The target is a bacterial OmpA-like domain, a fold known for associating with the peptidoglycan of the cell wall. The site lies across several of its strands, with neighbouring loops and a stretch of helix. The binder is a nanobody, numbered sequentially along its chain rather than by an antibody scheme. Every structure here, and every gain, loss or tie, is estimated by computation rather than measured.

Target sequence: MYGIYFDTGQSVIKPESEAAMSEIAKLLKKEAGMKVNVVGHTDNVGGIDSNMKLSQARADAVVQALVGKYGIGANRLKAYGVGPLAPVASNDTEEGKAKNRRVELVKQ

Starting nanobody: QVQLQESGGGLVQAGGSLRLSCAASGNIVSIYTMGWYRQAPGKEREFVAAIKPGGGTYYADSVKGRFTISRDNAKNTVYLQMNSLKPEDTAVYYCASLGLPYWGQGTQVTVSS

The two are predicted to dock like this:
């Protein structure tokens, strides 16, 4: 499982995630038949509609980078946003919220 | 491999009601947040409703008060009760297990004026 992280309210991939993006691209190139789900997430701040849009935008940004910058075939990547509905950490702390502001790549 | 199968779509007049069902082939409805998305021709897929394992429900603003998501854990099935339907509700409706790769094939809902 690979995580790409975002600041509050943003769909711009943080610079510290570039190494993870590069490692993901290497794996996808090495495993030519692998298809992945690109799943966008938010913390619980804000309304459900805005968080669904934000999480989708985050997933789309990761797909665009994998396709455009790293040359991964678009047909190998399925993106969707799930908003705040699948947290990996508690939304009661800022540390947990930061962990939830993410995109995950999950092997199909 | 888990499969999700939607049913209950069809043609309905504006103001009418439909109930969609989503049967899962595996025991996932009690474990994962389940949801409904929809996609109209030429538009992006959009969130409709979700239900968490603990029972909490969430709705897009465009359907709140008209649609109700529910589930039957014993039947491993999720439902979407759609009332007061409008032509803008016309779309293919997809069931999903959120955070996982499982999507249904979709069921068409057409609301005529």
């Amino acid at each position: 499982m690979y995580g790409i992280y975002f600041d509050t309210g943003q769909s711009v991939i943080k610079p510290e995630s570039e190494a993870a993006m590069s490692e993901i691209a290497k794996l996808l190139k090495k495993e030519a038949g692998m298809k992945v789900n690109v799943v966008g997430h938010t913390d619980n701040v804000g309304g459900i509609d805005s968080n669904m849009k934000l999480s989708q935008a985050r997933a789309d940004a990761v797909v665009q980078a994998l396709v455009g910058k790293y040359g991964i075939g678009a047909n190998r990547l399925k993106a969707y946003g799930v908003g705040p509905l699948a947290p990996v950490a508690s939304n009661d702390t800022e540390e947990g919220k930061a962990k939830n502001r993410r995109v995950e790549l999950v092997k199909q | 491999q888990v499969q999700l199968q939607e049913s209950g779509g069809g043609l309905v007049q504006a103001g009418g009601s439909l109930r969609l069902s989503c049967a899962a082939s595996g025991n996932i409805v009690s474990i994962y947040t389940m949801g409904w998305y929809r996609q109209a021709p030429g538009k992006e897929r959009e969130f409709v409703a979700a239900i968490k394992p603990g029972g909490g429900t969430y709705y897009a603003d465009s359907v709140k008060g008209r649609f109700t998501i529910s589930r039957d854990n014993a039947k491993n099935t999720v439902y979407l009760q759609m009332n007061s339907l409008k032509p803008e509700d016309t779309a293919v409706y997809y069931c999903a297990s959120l955070g996982l790769p499982y999507w249904g094939q979709g069921t068409q809902v057409t609301v005529s004026s």

In the starting model, the binder's Phe47, Tyr58 and Leu98 gather around the target's Leu85. Phe47 also touches the target's Ile48 and Met52, Tyr58 touches Ile48, and Leu98 touches Val82. The binder's Trp103 rests against Tyr80, while its Thr33 and Tyr37 hydrogen-bond to the backbone of Leu85 and Gly81, respectively. Its Asp61 makes a backbone hydrogen bond with the target's Asp49 despite their shared charge, and its Arg45 lies near the similarly charged Lys78.

Each mutation is made in the binder. Each mutant is built from and compared with the baseline, the best design so far, which to begin with is the starting nanobody.

What does Tyr59Trp do in CDR2? The mutant ranks about level with the baseline, which stays. Tyr59 only grazes the target's Ile48 and Asp49, and tryptophan grazes Ile48 alone. The position seems too peripheral for a larger ring to matter.

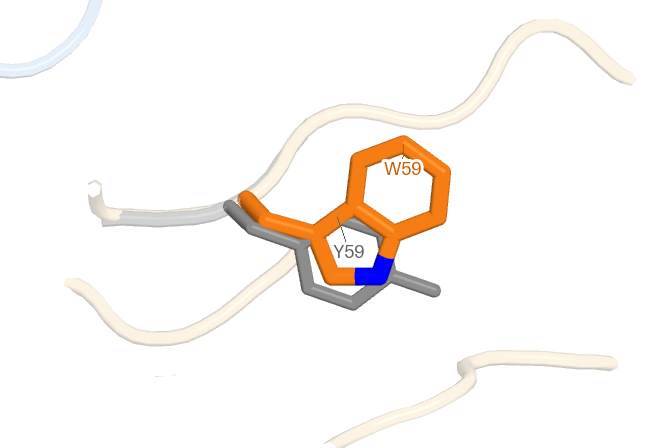
Tyr59Trp has no target residue near enough to draw; in the close-ups, the old side chain is gray, the new one orange and target residues blue. Throughout, dashed lines are the polar contacts of just the one model drawn; some don't hold up in repeat predictions, and the text doesn't count them.

How does Leu98Pro fare in CDR3? It is predicted to bind worse. Leucine lies against the target's Val82 and Leu85, whereas the proline mutant cannot be placed reliably on the target. Proline is shorter and restricts the backbone, so it may fall short of this hydrophobic pair or distort the loop.

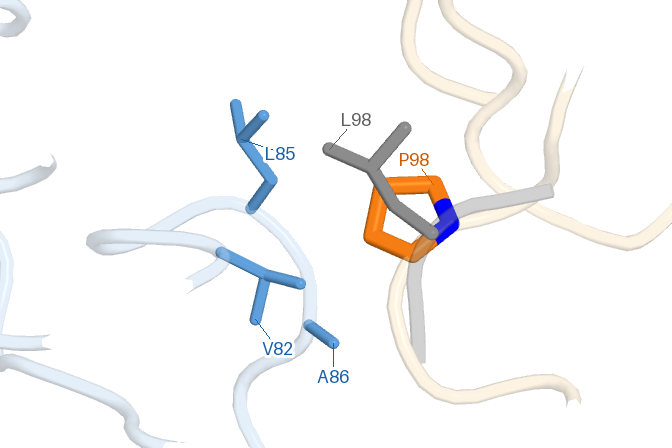
Leu98Pro with the target's Val82, Leu85 and Ala86.

What about a large aromatic side chain, Leu98Trp? Predicted binding is far weaker. Leucine's fit against the target's Val82 and Leu85 gives way to an uncertain docking position. Tryptophan is hydrophobic too, but its broad, rigid rings may be the wrong size and shape for the space.

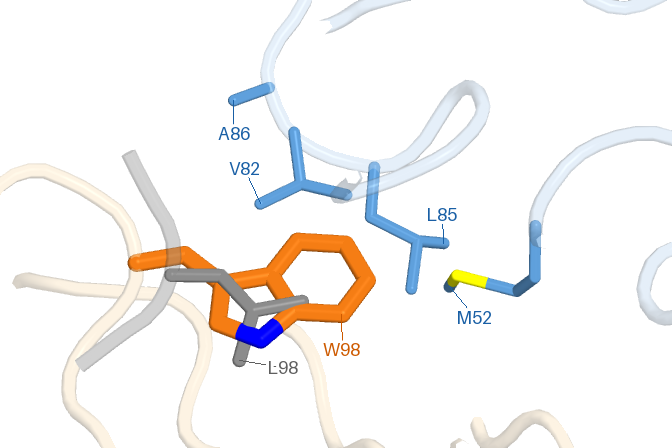
Leu98Trp, laid onto the earlier design's pose, with the target's Met52, Val82, Leu85 and Ala86.

And a smaller ring, Leu98His? This mutant ranks far lower, again without a dependable model of the complex. Histidine is flat and polar, plausibly a poor substitute for leucine beside the target's Val82 and Leu85, whose side chains offer no hydrogen-bonding partners.

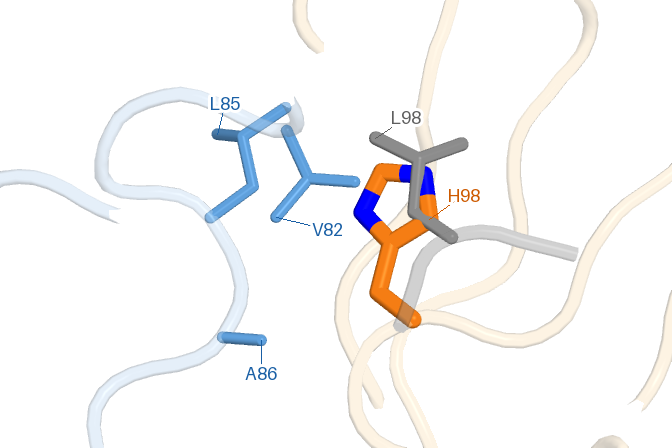
Leu98His beside the target's Val82, Leu85 and Ala86.

What happens in CDR1 with Thr33Ile? Predicted binding is weaker. Threonine hydrogen-bonds to the backbone of the target's Leu85, and isoleucine keeps the branched shape while adding bulk and removing the hydroxyl. Either difference could matter, and the mutant's placement is too uncertain to separate them.

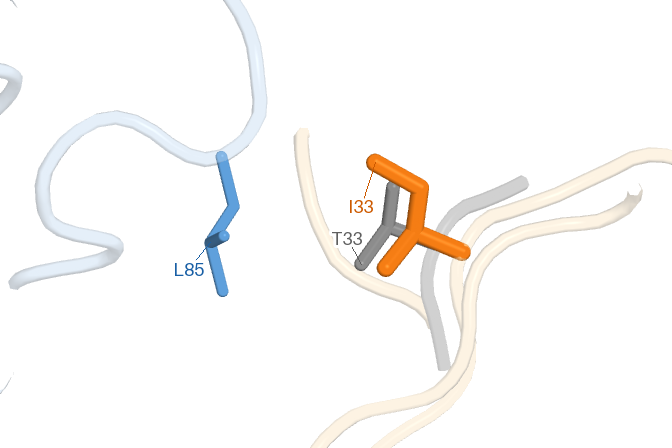
Thr33Ile with the target's Leu85.

How does Tyr58His compare in CDR2? It ranks lower. Tyrosine sits against the target's Ile48 and Leu85, but with histidine no trustworthy arrangement emerges. A more polar ring probably suits these greasy side chains less well.

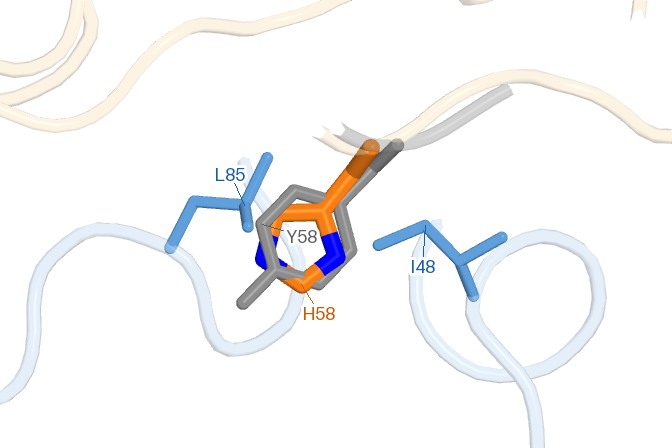
Tyr58His with the target's Ile48 and Leu85.

What comes of swapping leucine for its isomer, Leu98Ile? Predicted binding is essentially unchanged, and the baseline keeps leucine. Isoleucine touches the same target residues, Val82 and Leu85. Set beside proline, tryptophan and histidine, this suggests that the spot accepts a medium-sized, branched aliphatic side chain, with some freedom in where it branches.

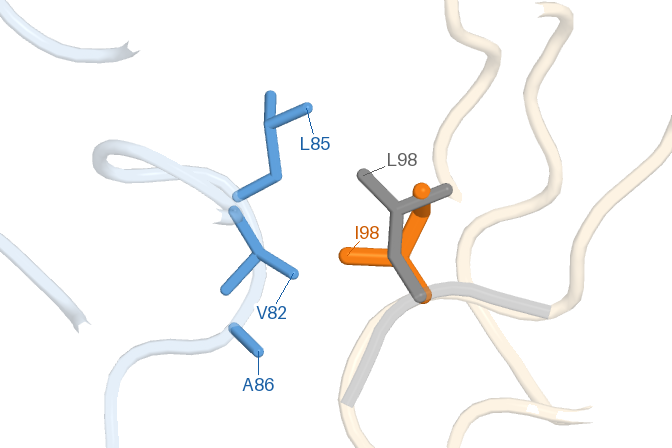
Leu98Ile against the target's Val82, Leu85 and Ala86.

Further along CDR3, what does Pro101Thr do? The mutant ranks about the same and is not carried forward. Proline brushes the target's Asn37 and Tyr80, while threonine brushes Val106. Elsewhere, the binder's Glu44 gains a salt bridge to Lys78, and its Leu100 settles against Val39 and Tyr80. However, its Phe47 loses contact with Ile48, and its Asp61 loses the backbone hydrogen bond to Asp49. The gains and losses appear to cancel.

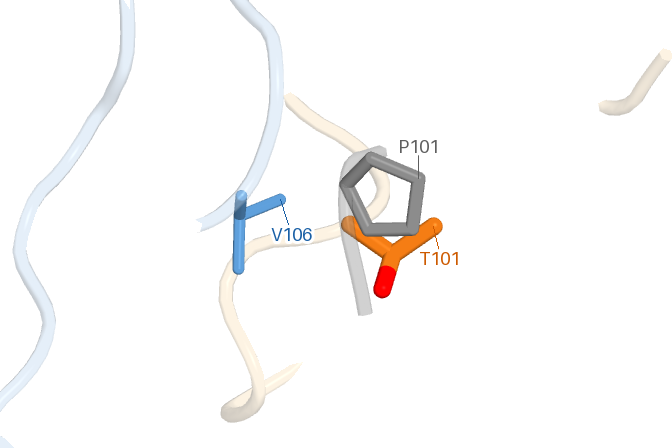
Pro101Thr, with the old binder laid onto the new pose, near the target's Val106.

How does Tyr58Gln fare? It is predicted to bind more weakly. Where tyrosine makes firm contact with the target's Ile48 and Leu85, glutamine only skims them. Together with histidine, this points to a preference for nonpolar surface at position 58.

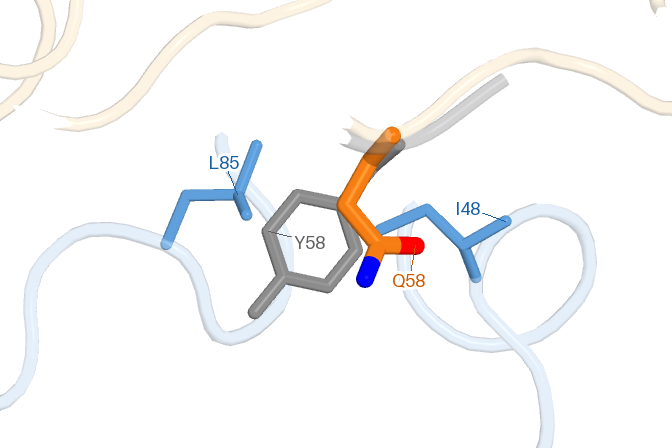
Tyr58Gln beside the target's Ile48 and Leu85.

What happens when Thr33Val is combined with Ala50Gly in CDR2? The double mutant ranks lower, and its position on the target is unresolved. Valine is close to threonine in size but cannot make its hydrogen bond to the backbone of the target's Leu85. Glycine removes the methyl group with which Ala50 lightly touches that same residue. Either mutation, or both, could be responsible.

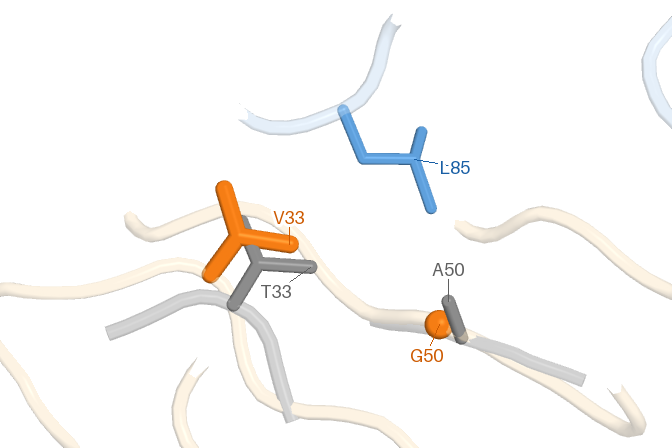
Thr33Val and Ala50Gly with the target's Leu85.

What about a longer, flexible side chain, Thr33Met? The mutant is predicted to bind worse and has no reliable docked structure. Like isoleucine and valine, methionine lacks the hydroxyl that bonds to the backbone of the target's Leu85. A small polar residue seems to suit this baseline better than a hydrophobic one.

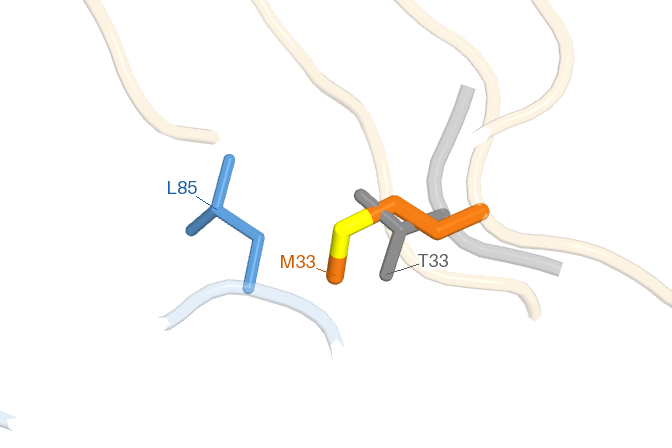
Thr33Met next to the target's Leu85.

What does a positive charge do in CDR3, with Pro101Arg? The mutant is predicted to bind more tightly and becomes the baseline. In place of proline's faint contacts with the target's Asn37 and Tyr80, arginine makes a backbone hydrogen bond with Asn37, lies along Val39 and Val106, and forms a salt bridge with Glu104. Its shape probably explains the fit: a hydrocarbon stem for the valines and a charged tip for the glutamate.

The binder's Trp103 also gains contact with the target's Val39 and Val82. The improvement comes even though its Thr33 loses the hydrogen bond to Leu85, its Phe47 leaves Ile48, and its Glu44 approaches the target's similarly charged Asp60. The Thr33 bond is therefore not indispensable in this model.

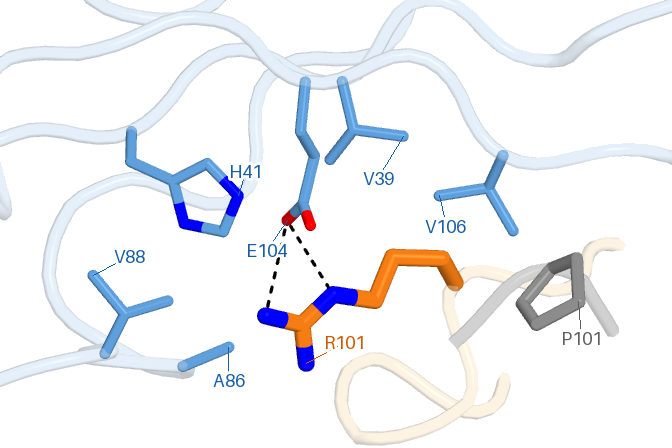
Pro101Arg, with the old binder laid onto the new pose, among target residues including Val39, His41, Glu104 and Val106.

How do Tyr58Val and Arg101Lys fare together? Predicted binding is stronger, and both mutations pass into the baseline. Valine keeps tyrosine's contact with the target's Ile48 but gives up Leu85. Lysine preserves arginine's interactions with Asn37, Val39, Val106 and Glu104, although it sits near the target's positive Arg102. The binder's Phe47 regains Ile48, and its Glu44 is no longer close to the target's Asp60. Neither mutation can be credited alone, but position 58 evidently does not need a ring.

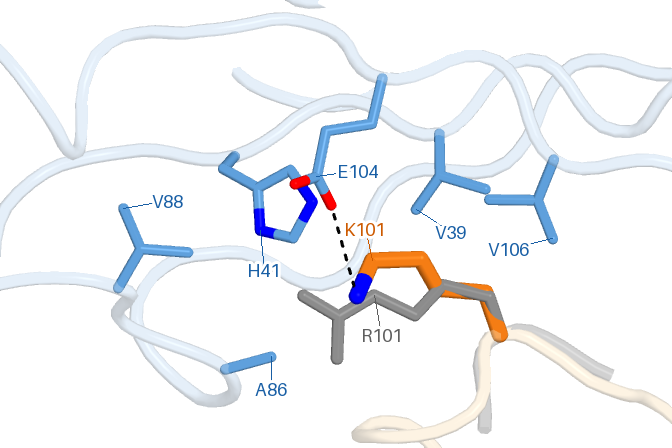
The Arg101Lys mutation of this pair, with target residues including Val39, His41, Glu104 and Val106.

What is the effect of Thr33Leu with Lys101Leu? The mutant ranks far lower and cannot be docked with any certainty. In this baseline, Thr33 only grazes the target's Leu85, whereas Lys101 engages Asn37, Val39, Val106 and Glu104. Leucine cannot form the salt bridge, which is a plausible cause, but hydrophobic replacements at 33 have also ranked lower on their own, so the blame cannot be divided.

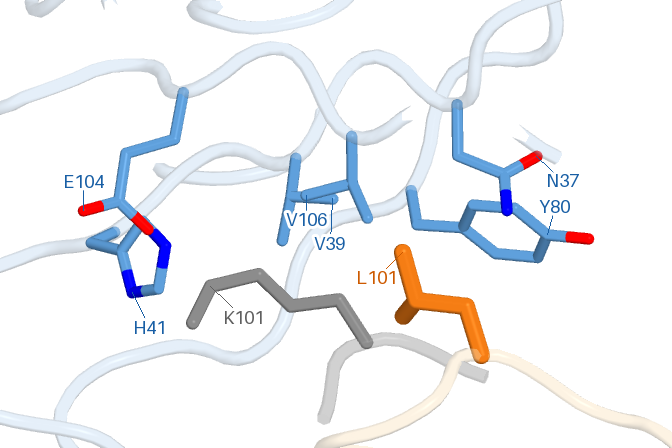
The Lys101Leu mutation of this pair, with target residues including Asn37, Val39, Glu104 and Val106.

One position along in CDR3, what does Tyr102Gln do? It is predicted to bind better, and glutamine joins the baseline. The binder's Tyr102 has no consistent contact with the target, while glutamine hydrogen-bonds to the backbone of the target's Lys107. A flexible side chain ending in an amide seems able to meet a backbone group that the stiffer tyrosine misses.

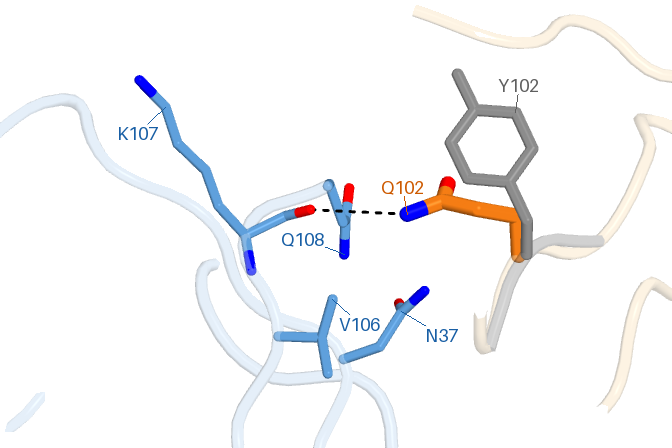
Tyr102Gln with the target's Asn37, Val106, Lys107 and Gln108.

What happens when Tyr59Trp is paired with Leu98Tyr? Predicted binding is much weaker. Position 59 stays peripheral, with tryptophan brushing the target's Asp49 as well as Ile48, and Tyr98 still touches Val82 and Leu85 as leucine does. Further along CDR3, however, Lys101 loses its backbone hydrogen bond with the target's Asn37, and Gln102 loses its bond to Lys107. Since Tyr59Trp alone was neutral in the starting design, Leu98Tyr is the likelier cause, perhaps because its ring displaces the loop.

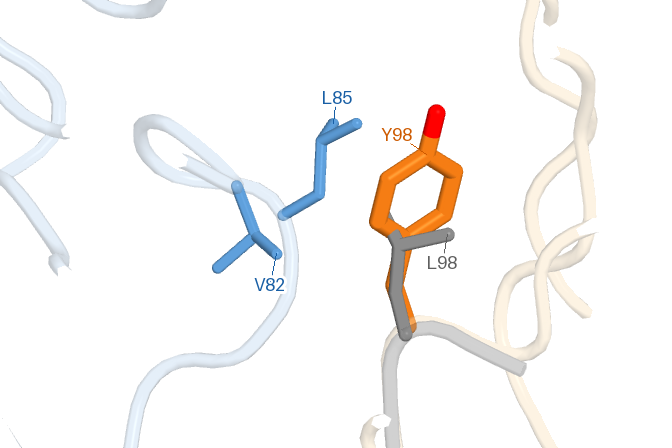
The Leu98Tyr mutation of this pair, with the target's Val82 and Leu85.

How does Lys101Ile fare by itself? The mutant is predicted to bind far more weakly. Isoleucine retains contact with the target's Val39 and Val106, but the salt bridge to Glu104 and the backbone hydrogen bond with Asn37 disappear. The binder's Gln102 also loses its bond to Lys107, and its Trp103 comes away from Val39 and Val82. Hydrophobic contact alone appears insufficient at 101, and removing the charge near the target's Arg102 does not compensate. Lysine may help hold this whole stretch of the binder in place.

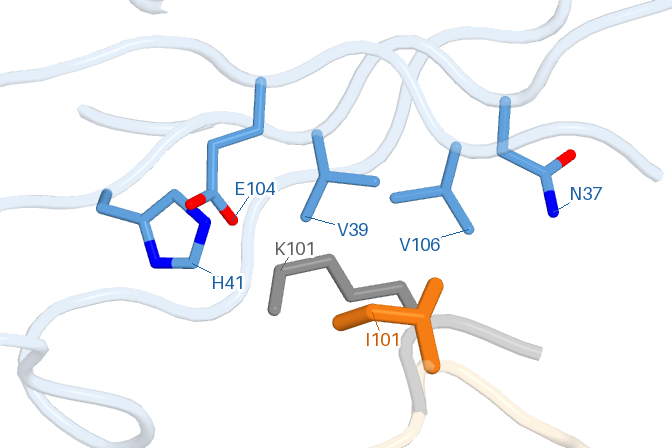
Lys101Ile among the target's Asn37, Val39, His41, Glu104 and Val106.

What do Val58Tyr and Gln102Trp do together? The mutant ranks far below the baseline. Tyrosine keeps the contact with the target's Ile48 and restores the one with Leu85, while tryptophan gives up glutamine's hydrogen bond to the Lys107 backbone and finds no lasting partner. That lost bond may contribute, consistent with tyrosine's lack of contact at 102, but neither mutation is tested alone in this baseline.

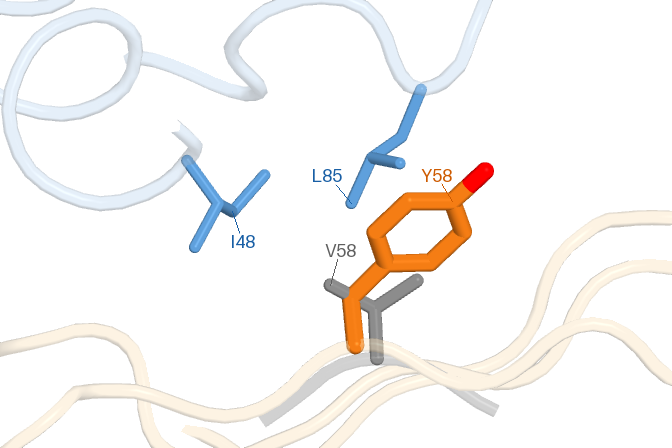
The Val58Tyr mutation of this pair, with the target's Ile48 and Leu85.

What does Gly56Arg do in CDR2? Predicted binding hardly moves, and the baseline keeps glycine. Neither residue makes a persistent contact with the target. A positive charge seems to add little when it has no partner to meet.

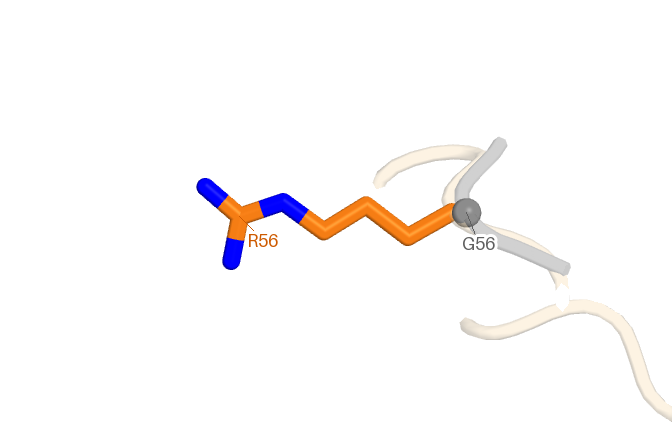
Gly56Arg, with no target residue close enough to be drawn.

The best design overall carries Tyr58Val, Pro101Lys (reached by way of arginine) and Tyr102Gln. It ranks far higher than the starting nanobody, and its interface is predicted with confidence.

Final nanobody: QVQLQESGGGLVQAGGSLRLSCAASGNIVSIYTMGWYRQAPGKEREFVAAIKPGGGTVYADSVKGRFTISRDNAKNTVYLQMNSLKPEDTAVYYCASLGLKQWGQGTQVTVSS

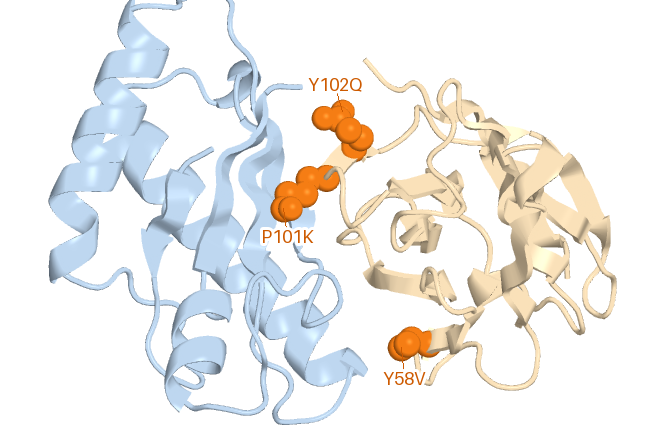
The whole final complex, with the target in pale blue, the binder in pale orange and the side chains that differ from the start as orange spheres.

What does this target want from a binder? The predictions favor hydrophobic contact around the target's Ile48, Met52, Val82 and Leu85, combined with polar anchors along its strands. Binder position 98 does best with leucine or isoleucine against Val82 and Leu85, and position 58 with nonpolar surface against Ile48, for which valine is enough. Position 101 favors lysine or arginine, long enough to cross the target's Val39 and Val106 and pair with Glu104. At 102, glutamine supplies a hydrogen bond to the target's Lys107 backbone.

The binder's framework carries the rest of the modelled interface: Phe47 against Ile48, Met52 and Leu85, Trp103 against Val39, Tyr80 and Val82, Arg45 against Tyr80, and Tyr37 and Asp61 hydrogen-bonded to Gly81 and Asp49. These positions were never varied, so their preferences remain untested.

The predictions argue against proline or aromatic rings at binder position 98, histidine or glutamine at 58, aliphatic replacements for the charge at 101, and probably bulky aromatics at 102. They also favor keeping threonine over hydrophobic residues at 33, even though its hydrogen bond is absent from the final model. The substitutions tried at 56 and 59, at or beyond the edge of the interface, make little predicted difference.